# How a Nanobody Meets the Leucine-Rich Face of a DUF4170 Domain

The surface this binder covers is greasy. Leucine, valine and phenylalanine side chains from neighboring strands form a shallow patch, and the protein's tail, rich in leucine with a proline and a few charges, runs along its edge. The target is a DUF4170 domain-containing protein from Sphingomonas, and the sequence shown may be only one domain of it. The binder is a nanobody, a single antibody domain that makes contact mostly through three loops, CDR1, CDR2 and CDR3.

Every pose and every binding effect described here was calculated; none was measured in a lab.

Target sequence: MSKMHLVFGGRVSDPQTLDFVDLKEVDLVGLFPDYESAEKAWRAAAQRTVDDAEMKYVVVPLHRLLEPELK

Starting nanobody sequence: QVQLVEYGGGSVQAGGYLRLSCVASGSTSSILIEGWYRQAPGKERELVASILLRIIPAYADSVKGRFTISRDNAKNTVYLQMNSLKPEDTAVYYCAASRDVFKSYPYWGQGTQVTVSS

The two are predicted to dock like this:
Amino acid sequence: MSKMHLVFGGRVSDPQTLDFVDLKEVDLVGLFPDYESAEKAWRAAAQRTVDDAEMKYVVVPLHRLLEPELK
Amino acid sequence: QVQLVEYGGGSVQAGGYLRLSCVASGSTSSILIEGWYRQAPGKERELVASILLRIIPAYADSVKGRFTISRDNAKNTVYLQMNSLKPEDTAVYYCAASRDVFKSYPYWGQGTQVTVSS
């Protein structure tokens, strides 16, 4: 069974981090049933904001919410 | 700089309930995820509940259906409602927060003791 993936993004203060400037302005793109559909949505969102270097989008597998370290 | 302070720990008989609070202060506007960890003597620390983007909860199987994480955004406070408590829930409970869901939690409270007796 595939795990759900969340896609969201927003303006960051440091493009090498996930320091979102304002969580109230985060763009919640959606929840997707697998990585492939989430990646397509992520790519579309990134393309729409390609001219804004301060906008960053990410894909988060929801099981990660209980795994604070990715090792 | 984020400071986290836990409240609401104590002793209760099995089957009872407690509500823990975690009050955050400092530069909290970019915190993406908060979590409650617990550590019993001689055991590894474990994440029991988390809340992402202030709205999306997740729970460890051992507490699912008994514990509820929630948030009061106006008070910048995260809660853990613990119902149907068992002796195995006895631990020091820690609040933690992170700006990055891909890294370990850098901000921690000092912990609050929860003791559940038979």

Residue numbers simply count along each chain as shown, so they don't follow an antibody numbering scheme.

In the starting model, the nanobody's CDR1 residue Leu32 rests on target Phe8 and Phe20. In CDR2, Leu53 also meets target Phe8, Ile56 meets target Leu6, and Leu52 and Ala58 meet target Leu65. The side chain of Ser50 hydrogen-bonds to the backbone of target Leu65. In CDR3, Phe102 sits among target Leu18, Val58, Val60 and Leu70, while Tyr105 lies against target Pro68. Each variant below is compared with the parent sequence, meaning the best design so far.

## CDR2 and CDR3 against the strands

The first variant carries I56F in CDR2. The likely effect of I56F is that predicted binding gets stronger, so the substitution is carried forward. Ile56 touches target Leu6; Phe56 keeps that contact and adds target Leu62. A plausible reason is size, since the larger aromatic ring covers more of this greasy surface.

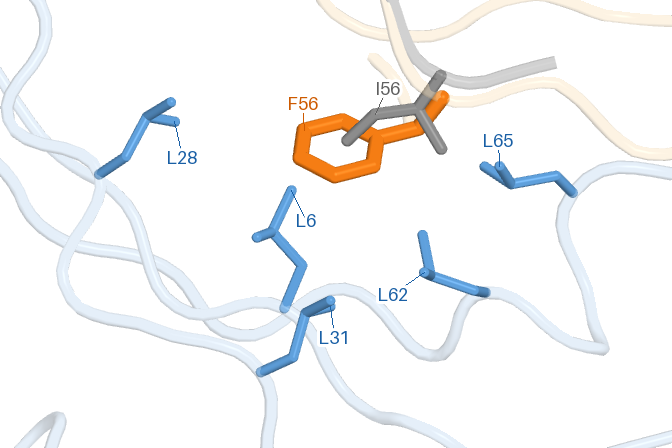
I56F in CDR2, with the old side chain gray, the new one orange, and target residues Leu6, Leu28, Leu31, Leu62 and Leu65 blue. Here and below, any dashes link polar atoms that lie close in one sampled model; only those that persist from model to model count as bonds in the text.

The next variant is F102I, in the middle of CDR3. Binding to the target under F102I is predicted to be badly impaired, and the parent sequence stays. Phe102 lies against target Leu18, Val58 and Leu70. The model can't place the variant with confidence, so there are no new contacts to compare. Isoleucine is also hydrophobic but smaller and not aromatic, which probably leaves this patch less well filled.

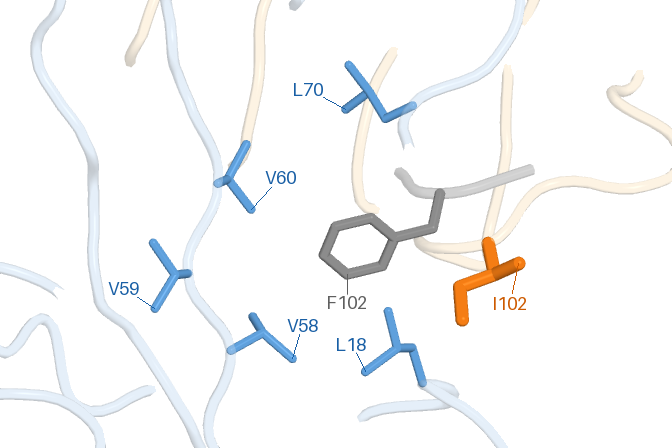
F102I laid onto the earlier design's pose, near target residues Leu18, Val58, Val59, Val60 and Leu70.

L52Y in CDR2 comes together with S104P in CDR3. As a result of the pair, computed affinity decreases sharply, and neither substitution is kept. In the parent sequence, Leu52 rests on target Leu65, and Ser104 only grazes target Pro68 and Glu69. No reliable pose emerges for the variant. Tyrosine brings bulk and a polar hydroxyl to a greasy contact, and proline restricts the loop; either could contribute, and the pair can't say which does.

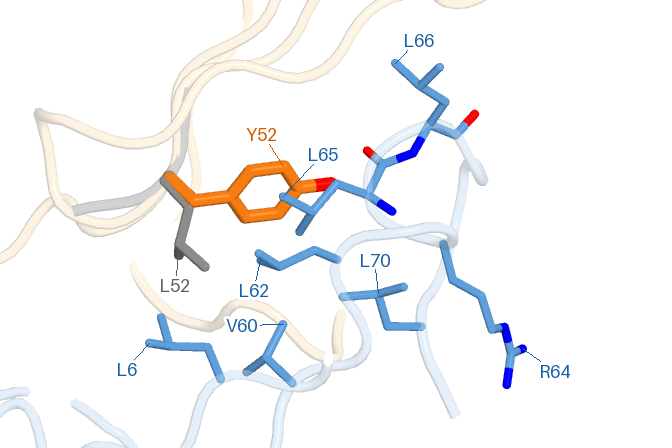
L52Y laid onto the earlier design's pose, near target residues Leu6, Val60, Leu62, Arg64, Leu65, Leu66 and Leu70.

## The far end of CDR3 and the CDR2 core

Y105I changes a tyrosine near the end of CDR3. Grafting Y105I onto the parent sequence is expected to loosen its grip on the target, so Tyr105 remains. That tyrosine touches target Pro68 in the starting model but has no lasting contact in the current parent pose, and the variant's own placement is uncertain. The contacts therefore don't explain the loss, though isoleucine does give up an aromatic ring close to a proline.

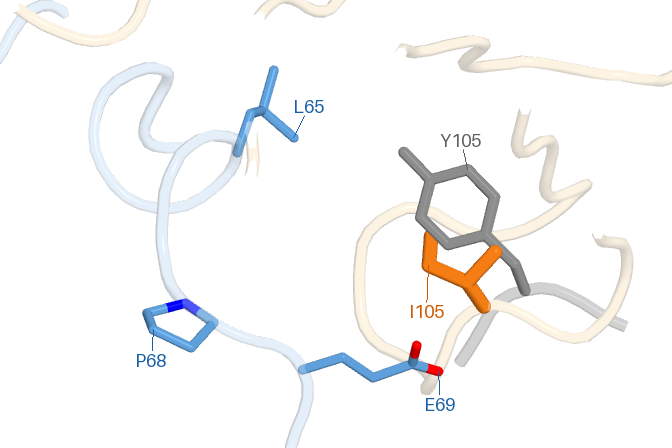
Y105I in CDR3, near target residues Leu65, Pro68 and Glu69.

L53V and A58G both trim CDR2. In comparison to the parent sequence, the binder carrying L53V and A58G shows a large predicted loss of affinity for the target, and both are dropped. Leu53 sits on target Phe8, and Ala58 on target Leu65 and Leu66. The variant has no dependable pose. Both substitutions remove hydrophobic bulk, which is a likely cost on this surface, but their shares can't be separated.

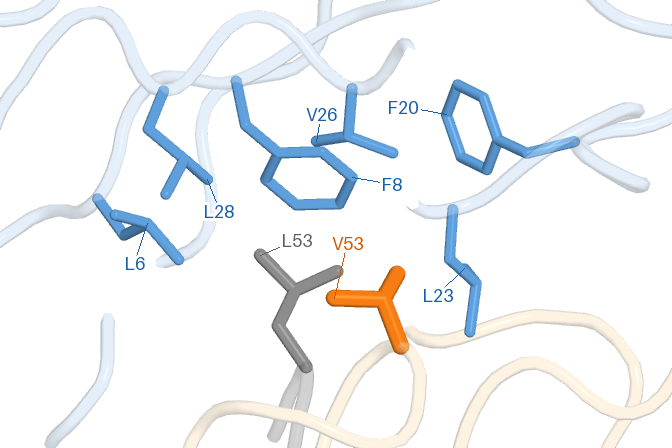
L53V in CDR2, near target residues Leu6, Phe8, Phe20, Leu23, Val26 and Leu28.

The next pair is F56V in CDR2 and V101P in CDR3. F56V and V101P within the binding region of the binder are predicted to disfavor binding to the target, so the parent sequence is unchanged. Phe56 covers target Leu6 and Leu62, while Val101 rests on target Leu70. The model is unsure where the variant sits. Valine is much smaller than phenylalanine, a plausible part of the loss, but V101P could also be involved.

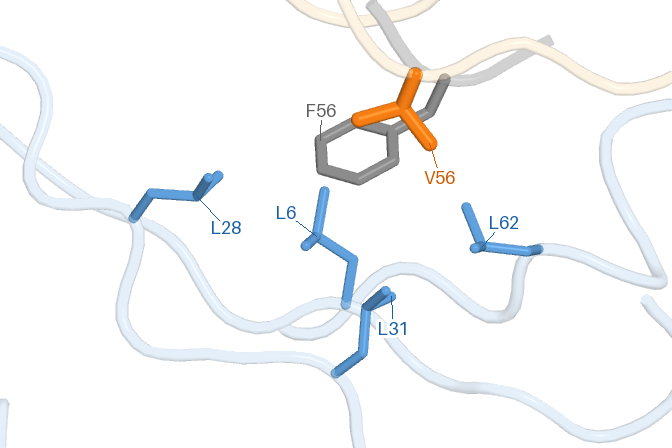
F56V in CDR2, near target residues Leu6, Leu28, Leu31 and Leu62.

L52M, Y59F and S104N arrive together. The likely effect of L52M, Y59F and S104N is that predicted binding gets much weaker, and none is carried forward. Leu52 is the main contact among them, lying on target Leu65; Tyr59 only brushes target Leu66, and Ser104 touches target Pro68 and Glu69 lightly. With no trustworthy pose, the result can't be pinned on one position. Methionine is hydrophobic too, so greasiness alone doesn't account for it.

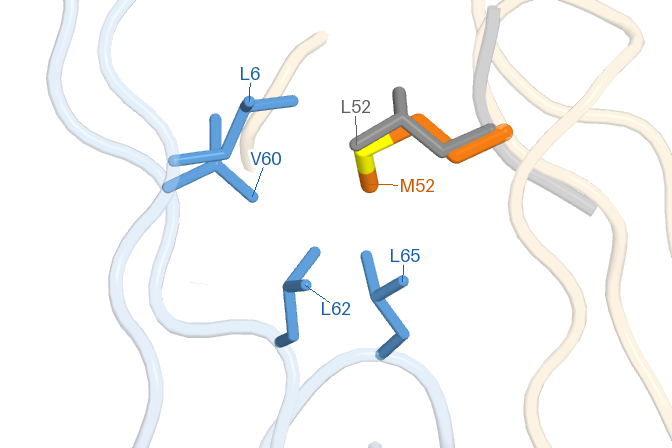
L52M laid onto the earlier design's pose, near target residues Leu6, Val60, Leu62 and Leu65.

F56M in CDR2 is paired with V101I in CDR3. Binding to the target under F56M and V101I is predicted to be severely impaired, so Phe56 and Val101 stay. Again the parent contacts at stake are target Leu6 and Leu62 for residue 56 and target Leu70 for residue 101, and again the variant's pose is unclear. Both replacements are hydrophobic. Methionine does lack phenylalanine's flat ring, which may matter here, but the pair leaves that unproven.

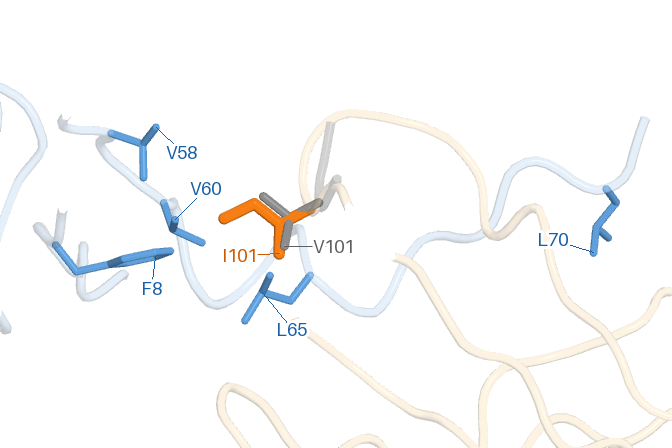
V101I in CDR3, near target residues Phe8, Val58, Val60, Leu65 and Leu70.

## The CDR2 tip, the CDR3 turn and the central aromatic

I55R puts a charged side chain at the tip of CDR2. As a result of I55R, computed affinity decreases, and Ile55 is kept. Both the old and new residues make only slight contact with target Leu28. Elsewhere, the binder's Ile33 gains target Leu65 and Phe56 gains target Leu28, so the contacts alone would not suggest a loss. One possible cost is placing a positive charge beside a greasy leucine.

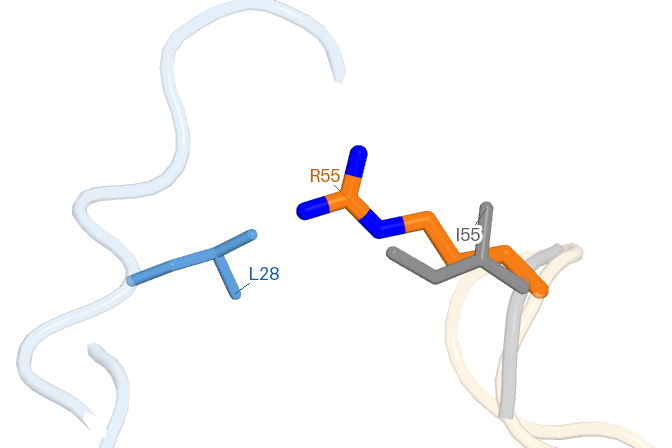
I55R in CDR2, near target residue Leu28.

S104G removes a small polar side chain from CDR3. Grafting S104G onto the parent sequence is predicted to improve its grip on the target, and Gly104 joins the design. Residue 104 itself still only skims target Pro68 and Glu69. The changes are in its neighbors: Val101 gains a backbone-to-backbone hydrogen bond with target Leu70, and Tyr105 now rests on target Pro68. Glycine's small size and flexibility may let the loop settle closer.

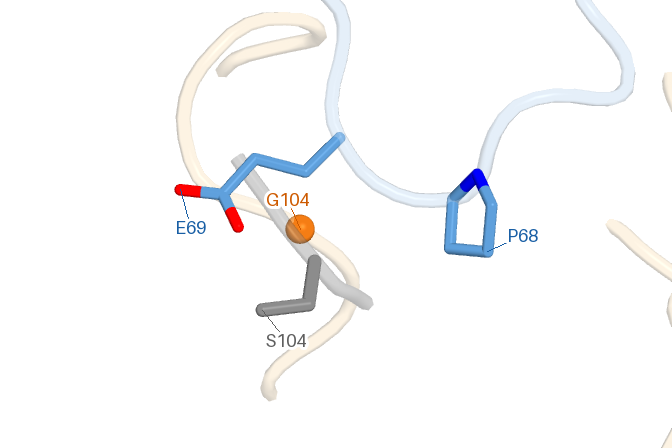
S104G in CDR3, near target residues Pro68 and Glu69.

F102W swaps the central CDR3 aromatic for a larger one. In comparison to the parent sequence, the binder carrying F102W shows a predicted loss of affinity for the target, so Phe102 stays. Trp102 keeps target Leu18 and Leu70 but loses Val58, and the binder's Asp100 loses its contact with target Leu18. A new backbone hydrogen bond between the binder's Ser29 and target Leu23 doesn't make up the difference. The bulkier ring may fit poorly in these surroundings.

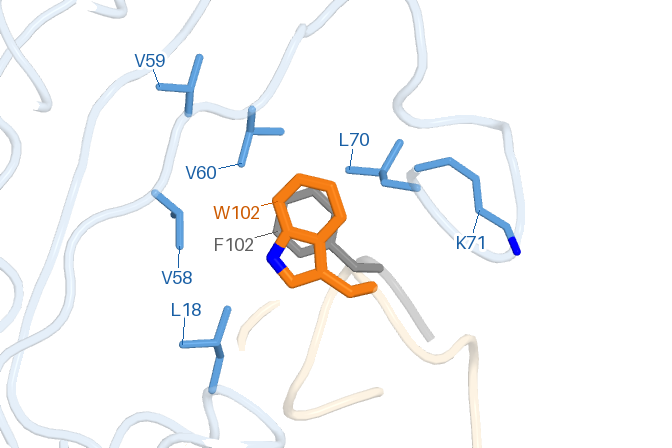
F102W in CDR3, near target residues Leu18, Val58, Val59, Val60, Leu70 and Lys71.

L53F enlarges a CDR2 side chain. L53F within the binding region of the binder is predicted to disfavor binding to the target strongly, and Leu53 remains. Leu53 lies on target Phe8. The variant gives no clear pose, so the cause stays open, but phenylalanine may simply be too large for the space leucine occupies.

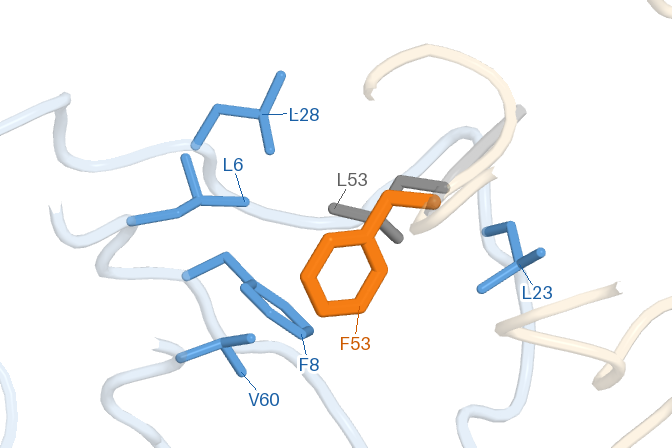
L53F laid onto the earlier design's pose, near target residues Leu6, Phe8, Leu23, Leu28 and Val60.

## CDR3 beside the tail, and its CDR1 neighbors

Y59H in CDR2 is combined with V101P in CDR3. The likely effect of Y59H and V101P is that predicted binding gets stronger, and both are carried forward. His59 touches target Leu66 as lightly as Tyr59 did. Pro101 keeps the backbone hydrogen bond with target Leu70 but gives up the side-chain contact there, while Phe102 gains target Val60. Proline's rigidity may help hold the loop in place, though the pair doesn't show which substitution matters.

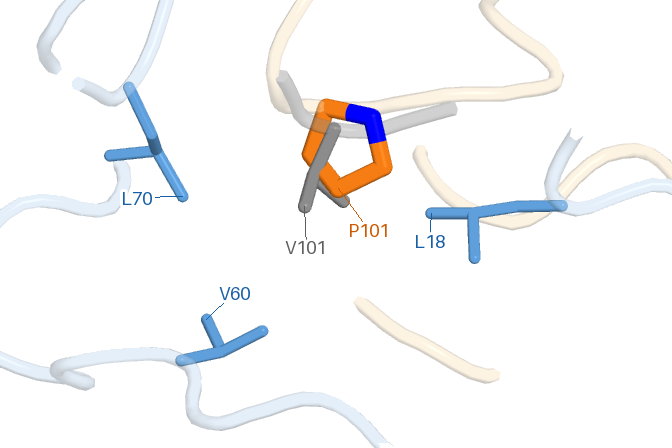
V101P in CDR3, near target residues Leu18, Val60 and Leu70.

L32I in CDR1 comes with F102W in CDR3. Binding to the target under L32I and F102W is predicted to be impaired, so neither is adopted. Trp102 reaches target Leu18, Val58, Val60 and Leu70 and hydrogen-bonds to the backbone of Leu70. Ile32, however, keeps target Phe20 and gains Leu23 while losing Phe8 and Leu18. Tyr105 also leaves target Pro68, and the binder's Asp100 comes close to target Asp19. Those like charges should repel, a plausible part of the cost.

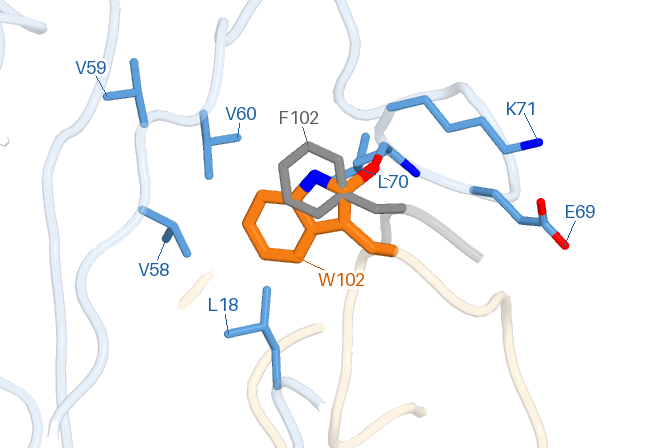
F102W, made together with L32I, near target residues Leu18, Val58, Val59, Val60, Glu69, Leu70 and Lys71.

I55V, D100F and F102Y change CDR2 and CDR3 at once. As a result of I55V, D100F and F102Y, computed affinity decreases sharply, and the parent sequence stands. The whole pose shifts. Phe100 now covers target Phe8, Phe20, Val58 and Val60, but Tyr102 has no stable contact, and Ser50 loses its hydrogen bond to the backbone of target Leu65. The new aromatic seems to displace the old one rather than add to it, though three substitutions together can't be untangled.

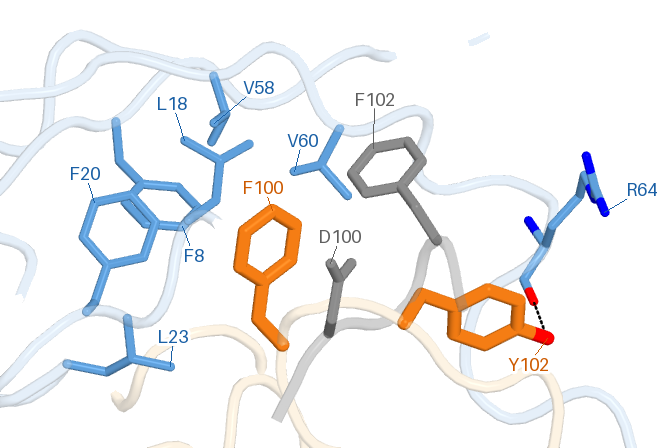
D100F and F102Y in CDR3, near target residues Phe8, Leu18, Phe20, Leu23, Val58, Val60 and Arg64.

L32I, I33L and F102W are made together. Grafting L32I, I33L and F102W onto the parent sequence is predicted to improve its grip on the target, and all three are kept. Ile32 meets target Phe8, Phe20 and Leu23, and Trp102 spans Leu18, Val58, Val59, Val60 and Leu70. L32I and F102W without I33L fell short against this same parent, so I33L makes the difference in their company. Since Leu33 only grazes target Leu65, its help is probably indirect, perhaps through how CDR1 sits.

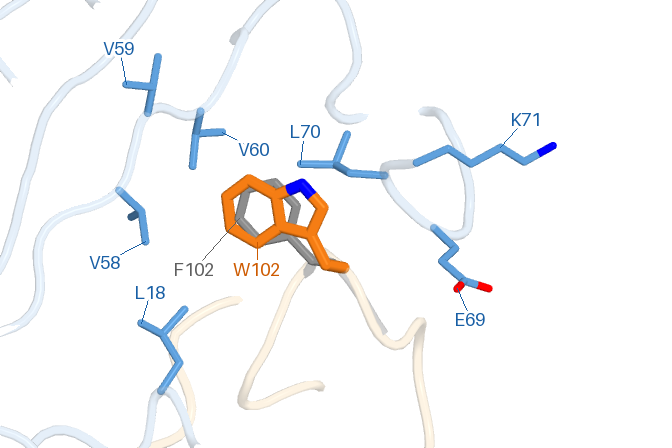
F102W, made together with L32I and I33L, near target residues Leu18, Val58, Val59, Val60, Glu69, Leu70 and Lys71.

## The outer edges of CDR1 and CDR2

S29T in CDR1 is paired with P57A in CDR2. In comparison to the parent sequence, the binder carrying S29T and P57A shows a predicted gain in affinity for the target, and both are carried forward. Thr29 makes only faint contact with target Phe20 and Leu23, and residue 57 has no steady contact before or after. Nearby, Ala58 regains target Leu65. That may help, but the contacts explain little of the gain, and the pair leaves the credit shared.

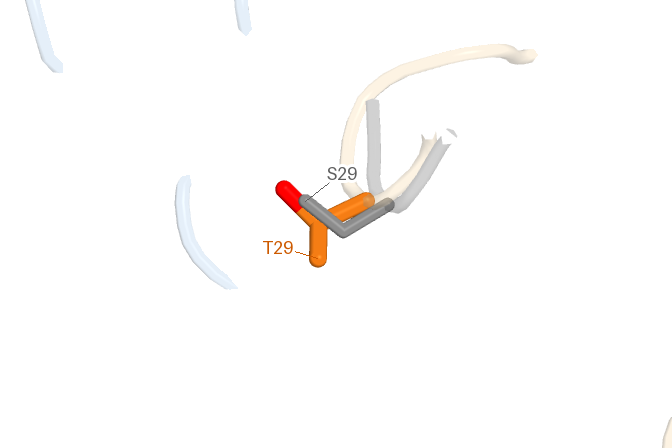
S29T in CDR1, where no target residue is close enough to be drawn.

I32Y returns to the CDR1 contact. I32Y within the binding region of the binder is predicted to disfavor binding to the target strongly, and Ile32 stays. Ile32 rests on target Phe8, Phe20 and Leu23. The model finds no convincing pose for the tyrosine, whose greater size and polar hydroxyl probably suit this greasy spot poorly.

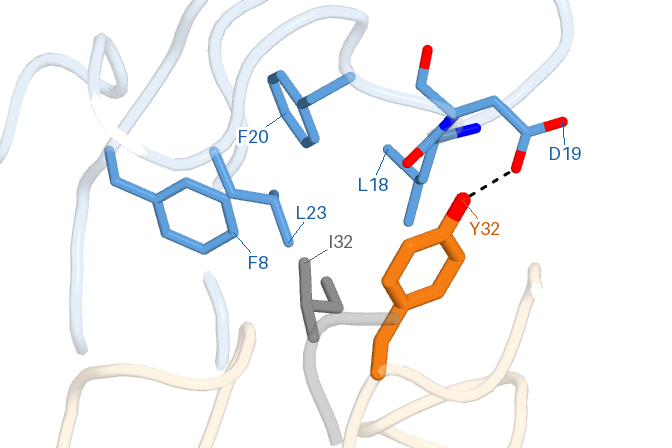
I32Y in CDR1, near target residues Phe8, Leu18, Asp19, Phe20 and Leu23.

I32Y appears again, now with S50I in CDR2. The likely effect of I32Y and S50I is that predicted binding gets much weaker, and neither is kept. Isoleucine can't make the side-chain hydrogen bond that Ser50 makes to the backbone of target Leu65. That is a likely additional cost, but I32Y alone already does great harm, and the variant's pose is unresolved.

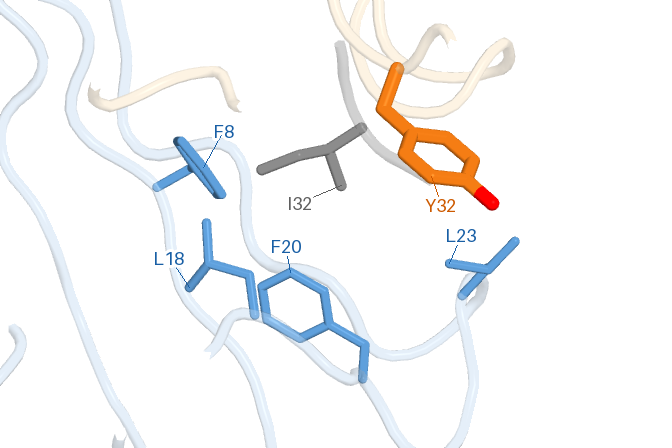
I32Y, made together with S50I, near target residues Phe8, Leu18, Phe20 and Leu23.

## The finished interface

The best design is therefore the one that carries S29T and P57A on top of I56F, S104G, Y59H, V101P, L32I, I33L and F102W. It is predicted to bind far better than the starting nanobody, with a confidently modelled interface.

Final nanobody sequence: QVQLVEYGGGSVQAGGYLRLSCVASGSTTSIILEGWYRQAPGKERELVASILLRIFAAHADSVKGRFTISRDNAKNTVYLQMNSLKPEDTAVYYCAASRDPWKGYPYWGQGTQVTVSS

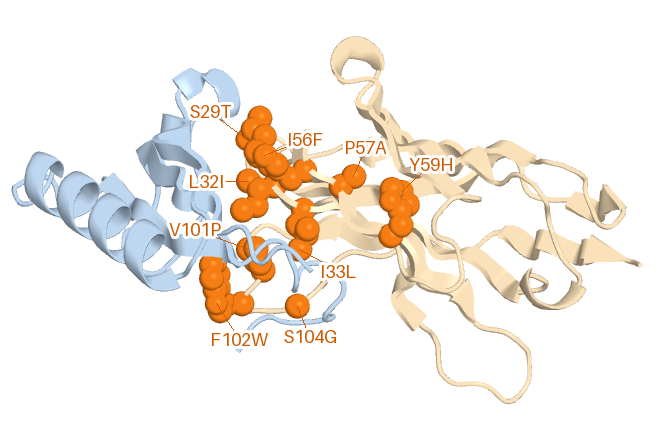
The whole final complex, with the target pale blue, the binder pale orange, and the side chains that differ from the start shown as orange spheres.

## What this target wants from a binder

The predictions favor a broad hydrophobic surface with a few well-placed polar contacts. At the center is binder residue 102, which needs a large aromatic: isoleucine is heavily penalized. Tryptophan covers target Leu18, the Val58 to Val60 strand and Leu70, but it pays off only with Ile32 and Leu33 beside it. A central aromatic and its CDR1 neighbors are best chosen together.

In CDR2, phenylalanine at 56 suits target Leu6 and Leu62 better than isoleucine does. Valine and methionine also fare poorly there, though each came with another substitution. Leucine is the safest choice at 53, against target Phe8, where phenylalanine clearly fails. Leucine at 52 also looks worth keeping, on evidence from combined substitutions only.

In CDR1, isoleucine at 32 fits target Phe8, Phe20 and Leu23, and tyrosine does not. Along the target's tail, glycine at 104 and tyrosine at 105 are favored. Proline at 101 is compatible with the backbone hydrogen bond to target Leu70, but its own contribution remains unsettled. Ser50 is worth keeping for its hydrogen bond to the backbone of target Leu65, although no variant tests it alone.

What to avoid is a charge at the CDR2 tip near target Leu28, extra bulk where leucine 53 or isoleucine 32 already fits, and an acidic binder residue pushed toward target Asp19.